# Shaping an antibody against a DM13 domain

The target is a DM13 domain-containing protein from Alphaproteobacteria. Its site consists mostly of loops, with a few strand residues, and mixes aromatic, polar and charged side chains.

Target sequence: MNLSRRQFAGLTLSAAAVSMLGIQPTLAADSTRQGAFTGRSNHITTGAVSVVKKGDKTVVVLGKDFSFDGAPDPKLAFGTNGKYVKGTFIQKNLPKKNWTGASEHVVPAGIDTSKFDEVYLWCEQFNVPLGVAKIK

Starting antibody Fv: VH: QVQLVQSGAEVKKPGASVKVSCKASGYTFTNYAIHWVRQAPGQGLEWMGWIYPLLGRTNYAQKVQGRVTMTADTSTSTAYMDLRSLRSDDTAVYYCARPGEKGAMDVWGQGTTVTVSS VL: DIVMTQTPLSLSVTPGQPASISCKSSQSLLYDGDIYSLYWYLQKPGQPPQLLIYEASNRASGVPDRFSGSGSGTDFTLKISRVEAEDVGIYYCMQFLDESATFGQGTKVEIK

Predicted structure:
């Protein structure tokens, strides 16, 4: 009982300590930054998001708890200091099948995600933020 | 070529309802919201709301909340605006519009004149 | 409701002279860093409105550079550096904060 809990607590503490430093030991990930969405523009956008470097690729990972109430033309993008940065769209539109639940979205070459501390869900058609997540 | 074509003029009595149609062509109808804007004779533009056809989701201006219903038929690429309990001050030209650049309405229908008189 | 107030409501201009239209909102239109949800439209006689300016200061595609927008917070201005005959019509400011729109009352621009 206590030995099993100590072994589990030891492993949990090691993972927590690495996560608190913003570095995660993983099979393929070189670095991970994470946060959670807060809705904007009267939208409900919630759930976890991570920006994960895997080799020479960067991936935005929407968590299993991701939930978005819908808008025309929704795009994942980046920002810093409370400002969305144009030209950082990951793809044309977030597909409706991915408005809830887990998904992965490869960041195009040429976007240096280390310059950004926010992930946006942006409605290009209405030119408004749908949700914002600070990532650390 | 993106185009919005509206239904013809209507004459109604107070207390009646009117349903204006807006047929879209030249783009994927479910990808874009449709706004409705009206203009009373000699007056300014008044936004009434929008519909997002893919979800049937709407957002109505507070002034018409409770009297307006916006719908969309994706099989015919047509948006509808239904205004109930008409009053004489509902006399206006009613426009549909599609968003384009940066939250702006850049494609407009030709307008539908609705006259409410006894 | 965000109230948009335009001044003047009517403007008579000699061709080639400048024109300036003020638009004031009842609350700040700032909504993402330094982006203002403020738009200018021109409605020419017998036509639907057409976009001139988005995000307070950016000209829409095809709009002549004699049109310029400026302002921040609650105070915005449309300027026409040299008014031409084709600029006649009614100018509207609009806000679209939180996906809800309000237009100003309009400013009628005429050639005298």
């Amino acid at each position: 009982m206590n030995l099993s809990r100590r072994q589990f607590a030891g492993l949990t503490l090691s993972a927590a300590a690495v996560s608190m430093l913003g570095i995660q030991p993983t099979l393929a990930a070189d670095s991970t930054r994470q946060g959670a969405f807060t809705g904007r523009s009267n939208h409900i956008t919630t759930g976890a998001v991570s920006v994960v470097k895997k080799g020479d690729k960067t991936v935005v990972v929407l968590g299993k708890d991701f939930s978005f109430d819908g808008a025309p033309d929704p795009k994942l993008a980046f920002g810093t200091n409370g400002k969305y940065v144009k030209g950082t769209f990951i793809q044309k539109n977030l597909p409706k099948k991915n408005w809830t639940g887990a998904s992965e979205h490869v960041v195009p070459a040429g976007i240096d995600t280390s310059k950004f501390d926010e992930v946006y869900l942006w409605c290009e058609q209405f030119n408004v933020p749908l949700g914002v997540a600070k990532i650390k | 070529q993106v185009q919005l074509v509206q239904s013809g003029a209507e004459v109604k009595k107070p207390g009646a309802s009117v349903k204006v149609s807006c047929k879209a062509s030249g783009y994927t109808f479910t990808n874009y919201a449709i706004h409705w804007v009206r203009q009373a004779p000699g007056q300014g533009l008044e936004w009434m709301g929008w519909i997002y056809p893919l979800l049937g989701r709407t957002n109505y201006a507070q002034k018409v909340q409770g009297r307006v219903t916006m719908t969309a038929d994706t099989s015919t690429s047509t948006a509808y605006m239904d205004l109930r309990s008409l009053r004489s001050d509902d006399t206006a030209v009613y426009y549909c519009a599609r968003p384009g650049e940066k939250g702006a309405m850049d494609v407009w229908g030709q307008g539908t004149t609705v006259t409410v008189s006894s | 409701d965000i109230v948009m107030t335009q001044t003047p409501l009517s403007l008579s201009v000699t061709p080639g002279q400048p024109a300036s239209i003020s638009c004031k909102s009842s609350q700040s239109l700032l909504y993402d860093g330094d982006i203002y949800s403020l738009y200018w439209y021109l409605q020419k006689p017998g036509q639907p409105p057409q976009l001139l300016i988005y995000e307070a200061s950016n000209r829409a595609s095809g709009v002549p550079d004699r049109f310029s927008g400026s302002g921040s917070g609650t105070d915005f201005t449309l300027k026409i550096s040299r008014v031409e005959a084709e600029d006649v019509g009614i100018y509207y400011c609009m806000q679209f904060l939180d996906e809800s729109a309000t237009f100003g009352q309009g400013t009628k621009v005429e050639i005298k």

Every structure and outcome here is a computer prediction, and none has been measured. Numbering runs sequentially along each chain, without an antibody scheme. Each round alters the baseline, the best design so far.

## The loops around target Phe126

Round 1. What happens with aspartate in place of light-chain Tyr31 and phenylalanine in place of light-chain Glu99?

Result: The pair is predicted to impair binding. Tyr31 lies against target Trp122 and hydrogen-bonds to Asn127, while Glu99 bonds to target His43 and touches Phe126 and Val128. The variant cannot be placed reliably, so disruption at either position could be responsible.

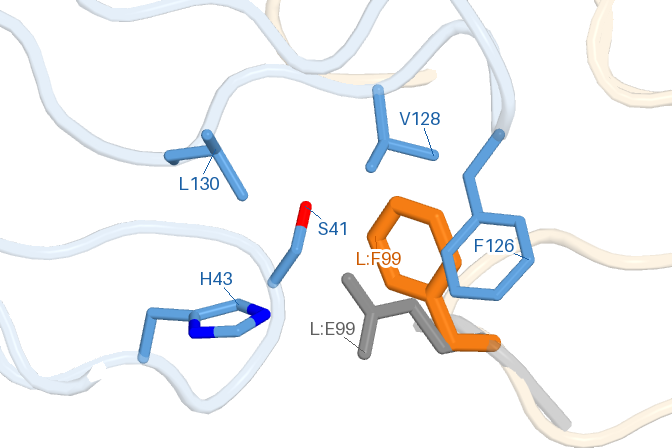
Phenylalanine in place of light-chain Glu99, overlaid on the earlier pose near target His43 and Phe126, with the old side chain gray, the new orange and target residues blue. In every panel, a dashed line is a polar contact in that particular model; the description keeps to bonds found in a majority of the models.

Round 2. What about serine in place of heavy-chain Lys102, valine in place of heavy-chain Gly103 and glutamine in place of light-chain Gly33?

Result: The design ranks lower, and its pose is uncertain. In the baseline, Lys102 meets target Asn127, Gly33 grazes target Lys83, and Gly103 shares a backbone hydrogen bond with target Gln125. Branched valine may crowd that close approach.

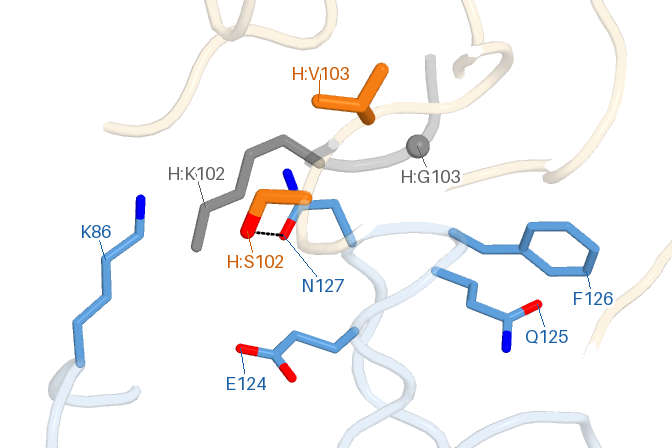
Serine and valine in place of heavy-chain Lys102 and Gly103, near target Gln125 and Asn127.

Round 3. How does the antibody fare with leucine in place of both heavy-chain Tyr52 and light-chain Glu99, plus glutamine in place of heavy-chain Leu54?

Result: A predicted loss, with no dependable structure. Tyr52 covers target Ala71 and Pro72, which leucine may do less well. However, Glu99 changes too, as does Leu54 at the edge of target Lys96 and Trp99.

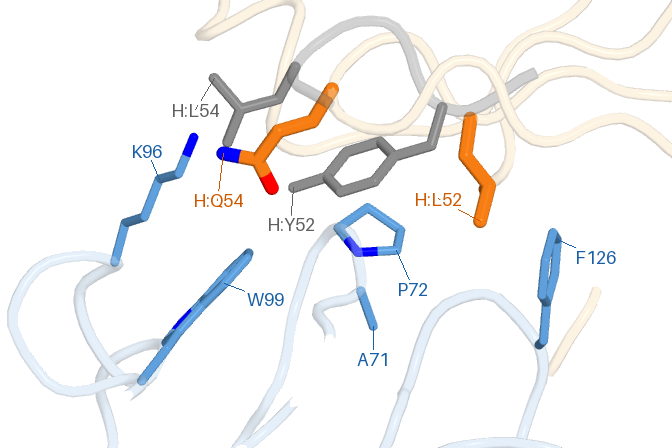
Leucine and glutamine in place of heavy-chain Tyr52 and Leu54, near target Pro72 and Trp99.

Round 4. What follows from tyrosine in place of heavy-chain Leu54 and aspartate in place of heavy-chain Glu101?

Result: A large predicted gain, and both substitutions enter the baseline. Tyr54 rests against target Lys96 and Trp99, which leucine only brushes. Asp101 touches target Glu124, where glutamate has no steady contact. Since those like charges should repel, the broader ring is the likelier cause, though neither substitution is tested alone.

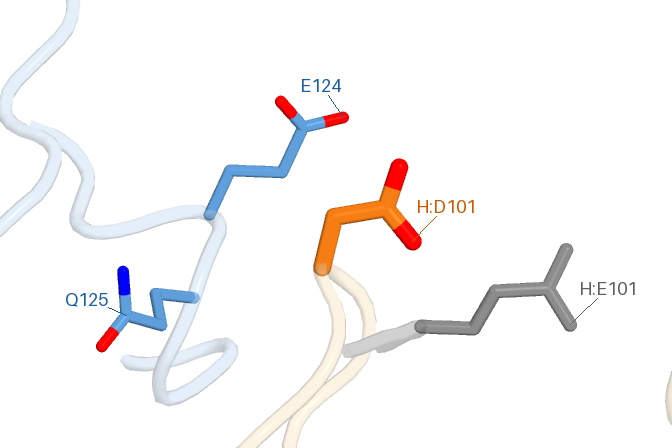
Aspartate in place of heavy-chain Glu101, near target Glu124 and Gln125.

Round 5. Where do we land with isoleucine in place of heavy-chain Leu55, glycine in place of heavy-chain Asp101 and lysine in place of light-chain Glu99?

Result: The variant ranks far lower. It reshapes a contact with target Gly70 and Trp99, removes the side chain beside Glu124 and reverses a charge next to His43. Without a trustworthy pose, the cause stays open.

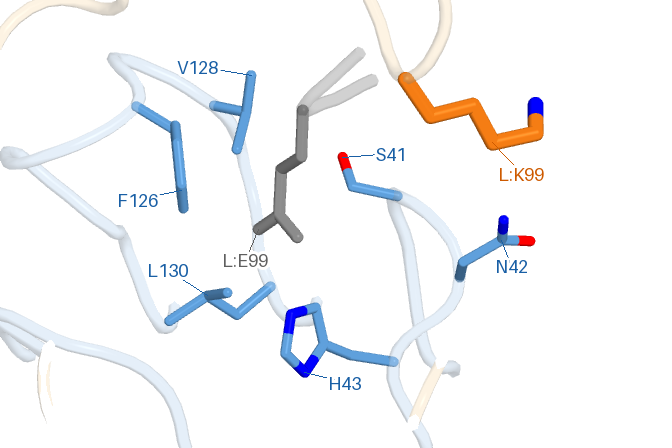
Lysine in place of light-chain Glu99, near target His43, Phe126 and Val128.

Round 6. And histidine in place of heavy-chain Tyr32, arginine in place of heavy-chain Tyr52 and aspartate in place of light-chain Glu99?

Result: These are predicted to impair binding sharply, and no clear pose emerges. Tyr32 leans on target Gln125, and Tyr52 on target Ala71, Pro72 and Trp99, a nonpolar patch that may suit arginine poorly. Aspartate keeps Glu99's charge but shortens its reach.

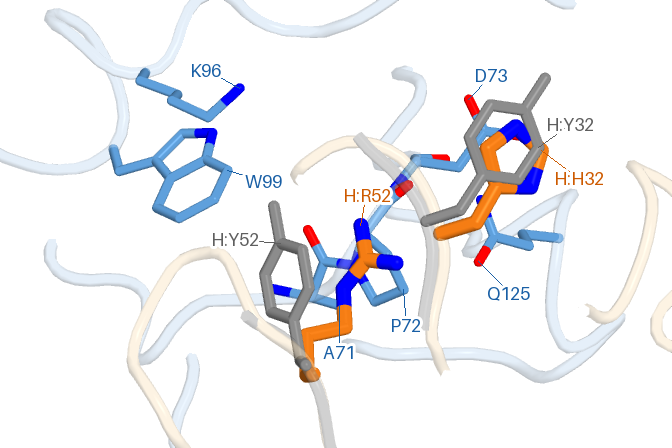
Histidine and arginine in place of heavy-chain Tyr32 and Tyr52, overlaid near target Pro72, Trp99 and Gln125.

## The light-chain flank and the third heavy-chain loop

Round 7. What do you expect from leucine in place of heavy-chain Gly103 and serine in place of light-chain Asp32?

Result: A large predicted loss. Serine gives up Asp32's salt bridge to target Arg40, while leucine adds bulk where the binder's backbone meets target Gln125. The new contacts cannot be modelled with confidence.

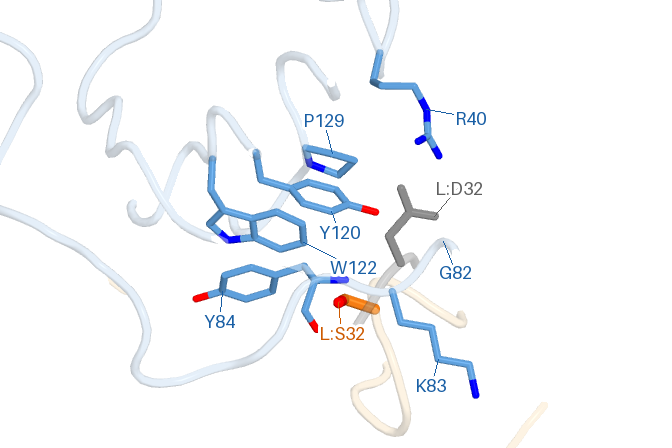
Serine in place of light-chain Asp32, overlaid near target Arg40, Tyr120 and Pro129.

Round 8. What if the light chain takes leucine in place of Tyr31, serine in place of Asp32 and alanine in place of Ser37?

Result: The design ranks higher and becomes the baseline. Position 31 shifts from target Val128 and Pro129 to Trp122 and Asn127. Ser32 trades the salt bridge for a hydrogen bond to the backbone of target Tyr84. Ala37 skims target Asn127, which gains a bond from light-chain Tyr39. Because Ser32 is tolerated here, heavy-chain Leu103 looks the likelier culprit in round 7.

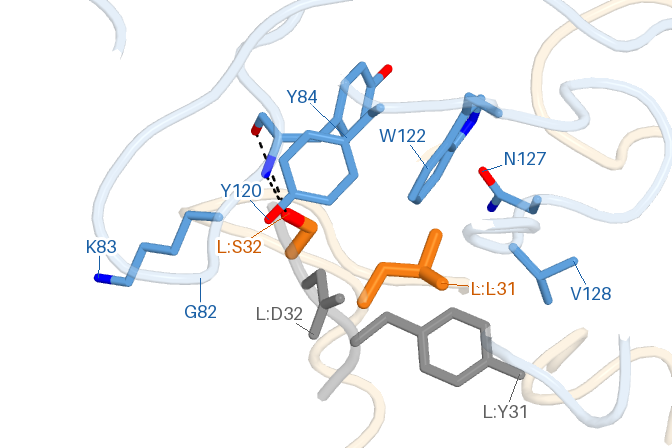
Leucine and serine in place of light-chain Tyr31 and Asp32, near target Tyr84, Trp122 and Asn127.

Round 9. How about isoleucine in place of heavy-chain Lys102, lysine in place of light-chain Tyr39 and serine in place of light-chain Glu99?

Result: The predicted loss is large. Lys102's salt bridge to target Glu124 disappears, as does Tyr39's bond to target Asn127, and Ser99 scarcely reaches target Phe126 and Val128. The new side chains appear to offer little in return.

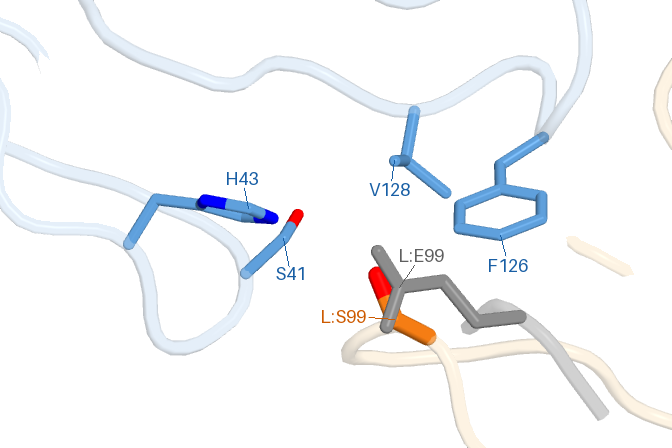
Serine in place of light-chain Glu99, near target His43, Phe126 and Val128.

## The aromatic centre and its rim

Round 10. What comes of tyrosine in place of heavy-chain Leu55 and methionine in place of light-chain Phe96?

Result: This pair ranks far lower. Tyr55 extends leucine's contact with target Gly70 to Asp69 and Trp99. Met96 bonds through its backbone to target Asn127, but the packing against Phe126 is gone. Extra contact at the rim may not repay a lost aromatic partner.

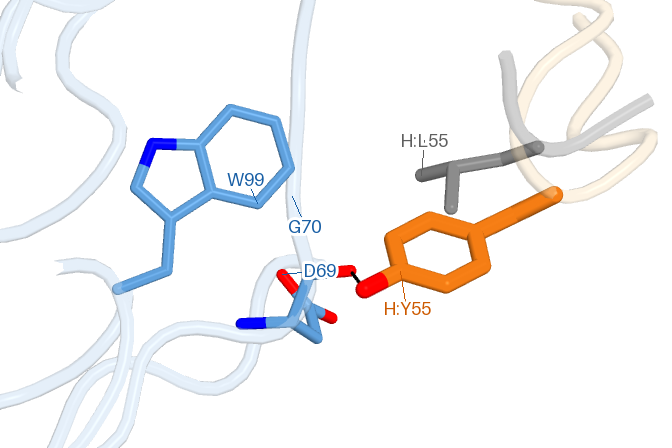
Tyrosine in place of heavy-chain Leu55, near target Asp69, Gly70 and Trp99.

Round 11. What if the heavy chain carries aspartate in place of Thr30 and valine in place of Trp50?

Result: A steep predicted loss, with the pose unresolved. Thr30 only grazes target Lys96, whereas Trp50 sits against target Phe126, so losing the large ring is the more plausible cause.

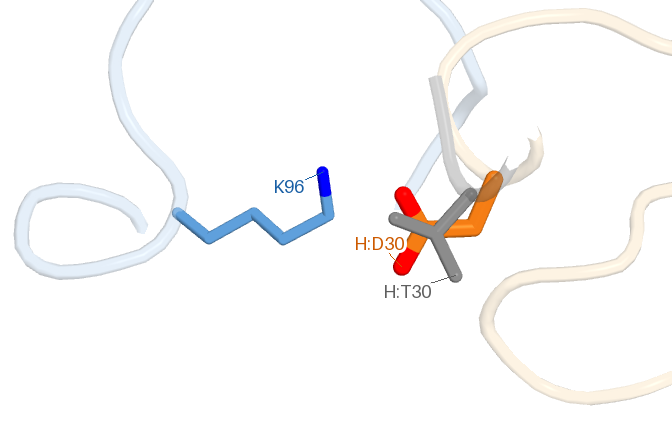
Aspartate in place of heavy-chain Thr30, overlaid near target Lys96.

Round 12. What about leucine in place of heavy-chain Trp50, threonine in place of light-chain Ser32 and valine in place of light-chain Ala37?

Result: The set is predicted to impair binding greatly. Target Phe126 again loses an aromatic neighbour, and branching might crowd target Tyr84 and Asn127, but there is no reliable structure to check.

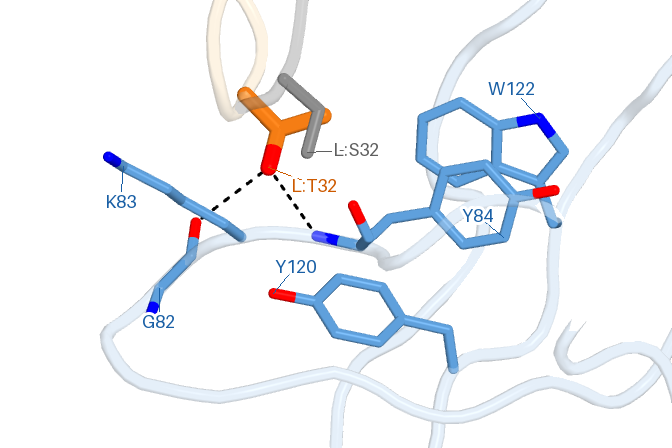
Threonine in place of light-chain Ser32, near target Lys83 and Tyr84.

Round 13. How do glutamine in place of heavy-chain Ala33, leucine in place of heavy-chain Pro99 and isoleucine in place of light-chain Asp98 fare?

Result: The variant ranks far lower and has no convincing placement. Ala33 and Pro99 both meet target Gln125, and Ala33 also touches target Phe126, so larger residues may not fit. Asp98 has only a glancing contact with target Val128.

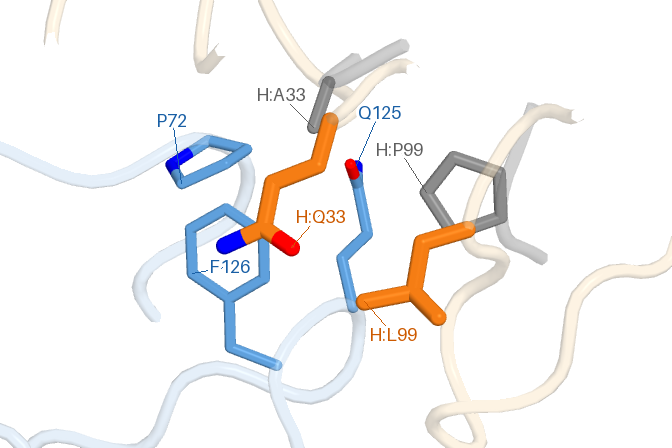
Glutamine and leucine in place of heavy-chain Ala33 and Pro99, overlaid near target Gln125 and Phe126.

## The surfaces near target Lys96 and Lys86

Round 14. What happens with phenylalanine in place of heavy-chain Tyr52, aspartate in place of heavy-chain Tyr54 and tyrosine in place of light-chain Ile35?

Result: A predicted loss. Asp54 forms a salt bridge with target Lys96, but positions 52 and 54 both stop packing against target Trp99, and heavy-chain Asn31 loses its bond to that lysine. Position 35 meets target Lys86 either way.

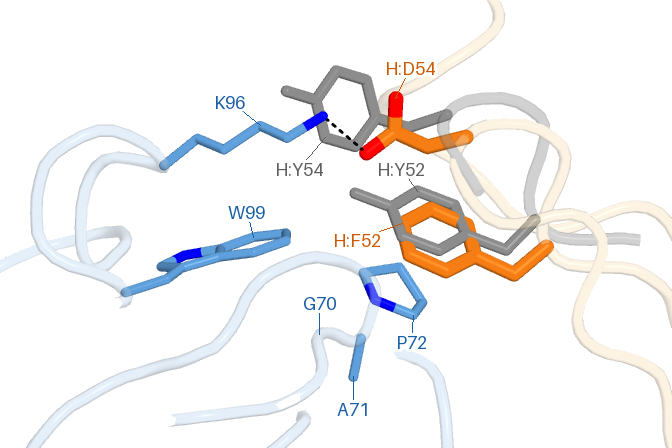
Phenylalanine and aspartate in place of heavy-chain Tyr52 and Tyr54, near target Pro72, Lys96 and Trp99.

Round 15. And glutamate in place of heavy-chain Tyr54, with tyrosine in place of light-chain Glu55?

Result: The design ranks lower. Glu54 also pairs with target Lys96, while packing on Trp99 and the bond from heavy-chain Asn31 are lost again. Light-chain Glu55's salt bridge to target Lys86 goes too. Both rounds suggest that a charge pair is a poor exchange for the ring, though neither isolates it.

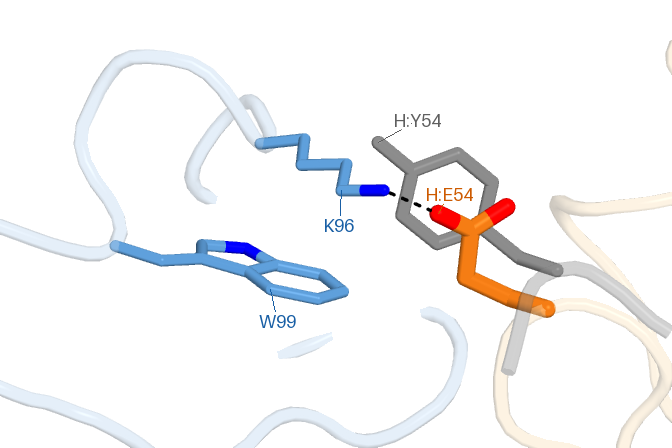
Glutamate in place of heavy-chain Tyr54, near target Lys96 and Trp99.

Round 16. What follows from valine in place of heavy-chain Leu55, alanine in place of heavy-chain Gly103 and threonine in place of light-chain Ile35?

Result: Together they are predicted to improve binding, and all join the baseline. Gly103's backbone bond, by now to target Glu124, gives way to alanine packing against target Gln125. Val55 and Thr35 retain only faint contact with target Gly70 and Lys86, respectively. Position 103 may have room for a methyl group but not for valine or leucine.

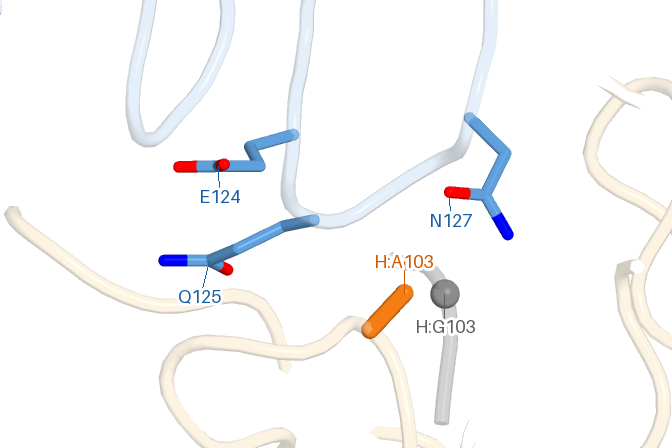
Alanine in place of heavy-chain Gly103, near target Glu124, Gln125 and Asn127.

Round 17. What do you expect from glutamine in place of heavy-chain Thr30 and alanine in place of heavy-chain Tyr52?

Result: A large predicted loss, and an uncertain pose. Thr30 hardly meets target Lys96, so the likelier cause is stripping Tyr52's ring from target Ala71, Pro72 and Trp99.

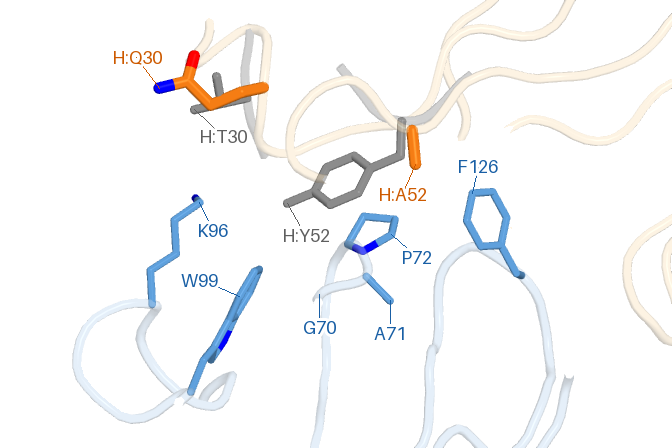
Glutamine and alanine in place of heavy-chain Thr30 and Tyr52, overlaid near target Pro72, Lys96 and Trp99.

## The whole interface

The best design comes from round 16 and ranks far higher than the start, with a confidently predicted interface. It carries heavy-chain Tyr54, Val55, Asp101 and Ala103, and light-chain Leu31, Ser32, Thr35 and Ala37.

Final design: VH: QVQLVQSGAEVKKPGASVKVSCKASGYTFTNYAIHWVRQAPGQGLEWMGWIYPYVGRTNYAQKVQGRVTMTADTSTSTAYMDLRSLRSDDTAVYYCARPGDKAAMDVWGQGTTVTVSS VL: DIVMTQTPLSLSVTPGQPASISCKSSQSLLLSGDTYALYWYLQKPGQPPQLLIYEASNRASGVPDRFSGSGSGTDFTLKISRVEAEDVGIYYCMQFLDESATFGQGTKVEIK

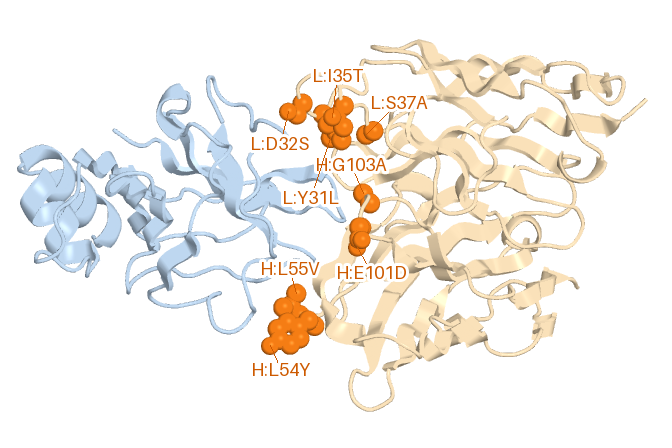
The final complex, with the target pale blue, the binder pale orange and side chains that differ from the start as orange spheres.

So what does this target want? The predictions favor aromatic rings on its nonpolar patches: heavy-chain Trp50 and light-chain Phe96 against target Phe126, and heavy-chain Tyr52 and Tyr54 across target Pro72, Lys96 and Trp99. Around target Gln125, they favor compact heavy-chain residues, namely Ala33, Pro99 and Ala103.

On the light chain, they favor Leu31 against target Trp122, and polar Ser32, Tyr39 and Glu55 facing target Tyr84, Asn127 and Lys86, respectively. Light-chain Glu99 looks worth keeping, since every variant replacing it ranks lower.

Because substitutions always come in groups, these preferences are inferences. The predictions argue against removing the central rings, crowding target Gln125, or giving up packing on target Trp99 for a salt bridge.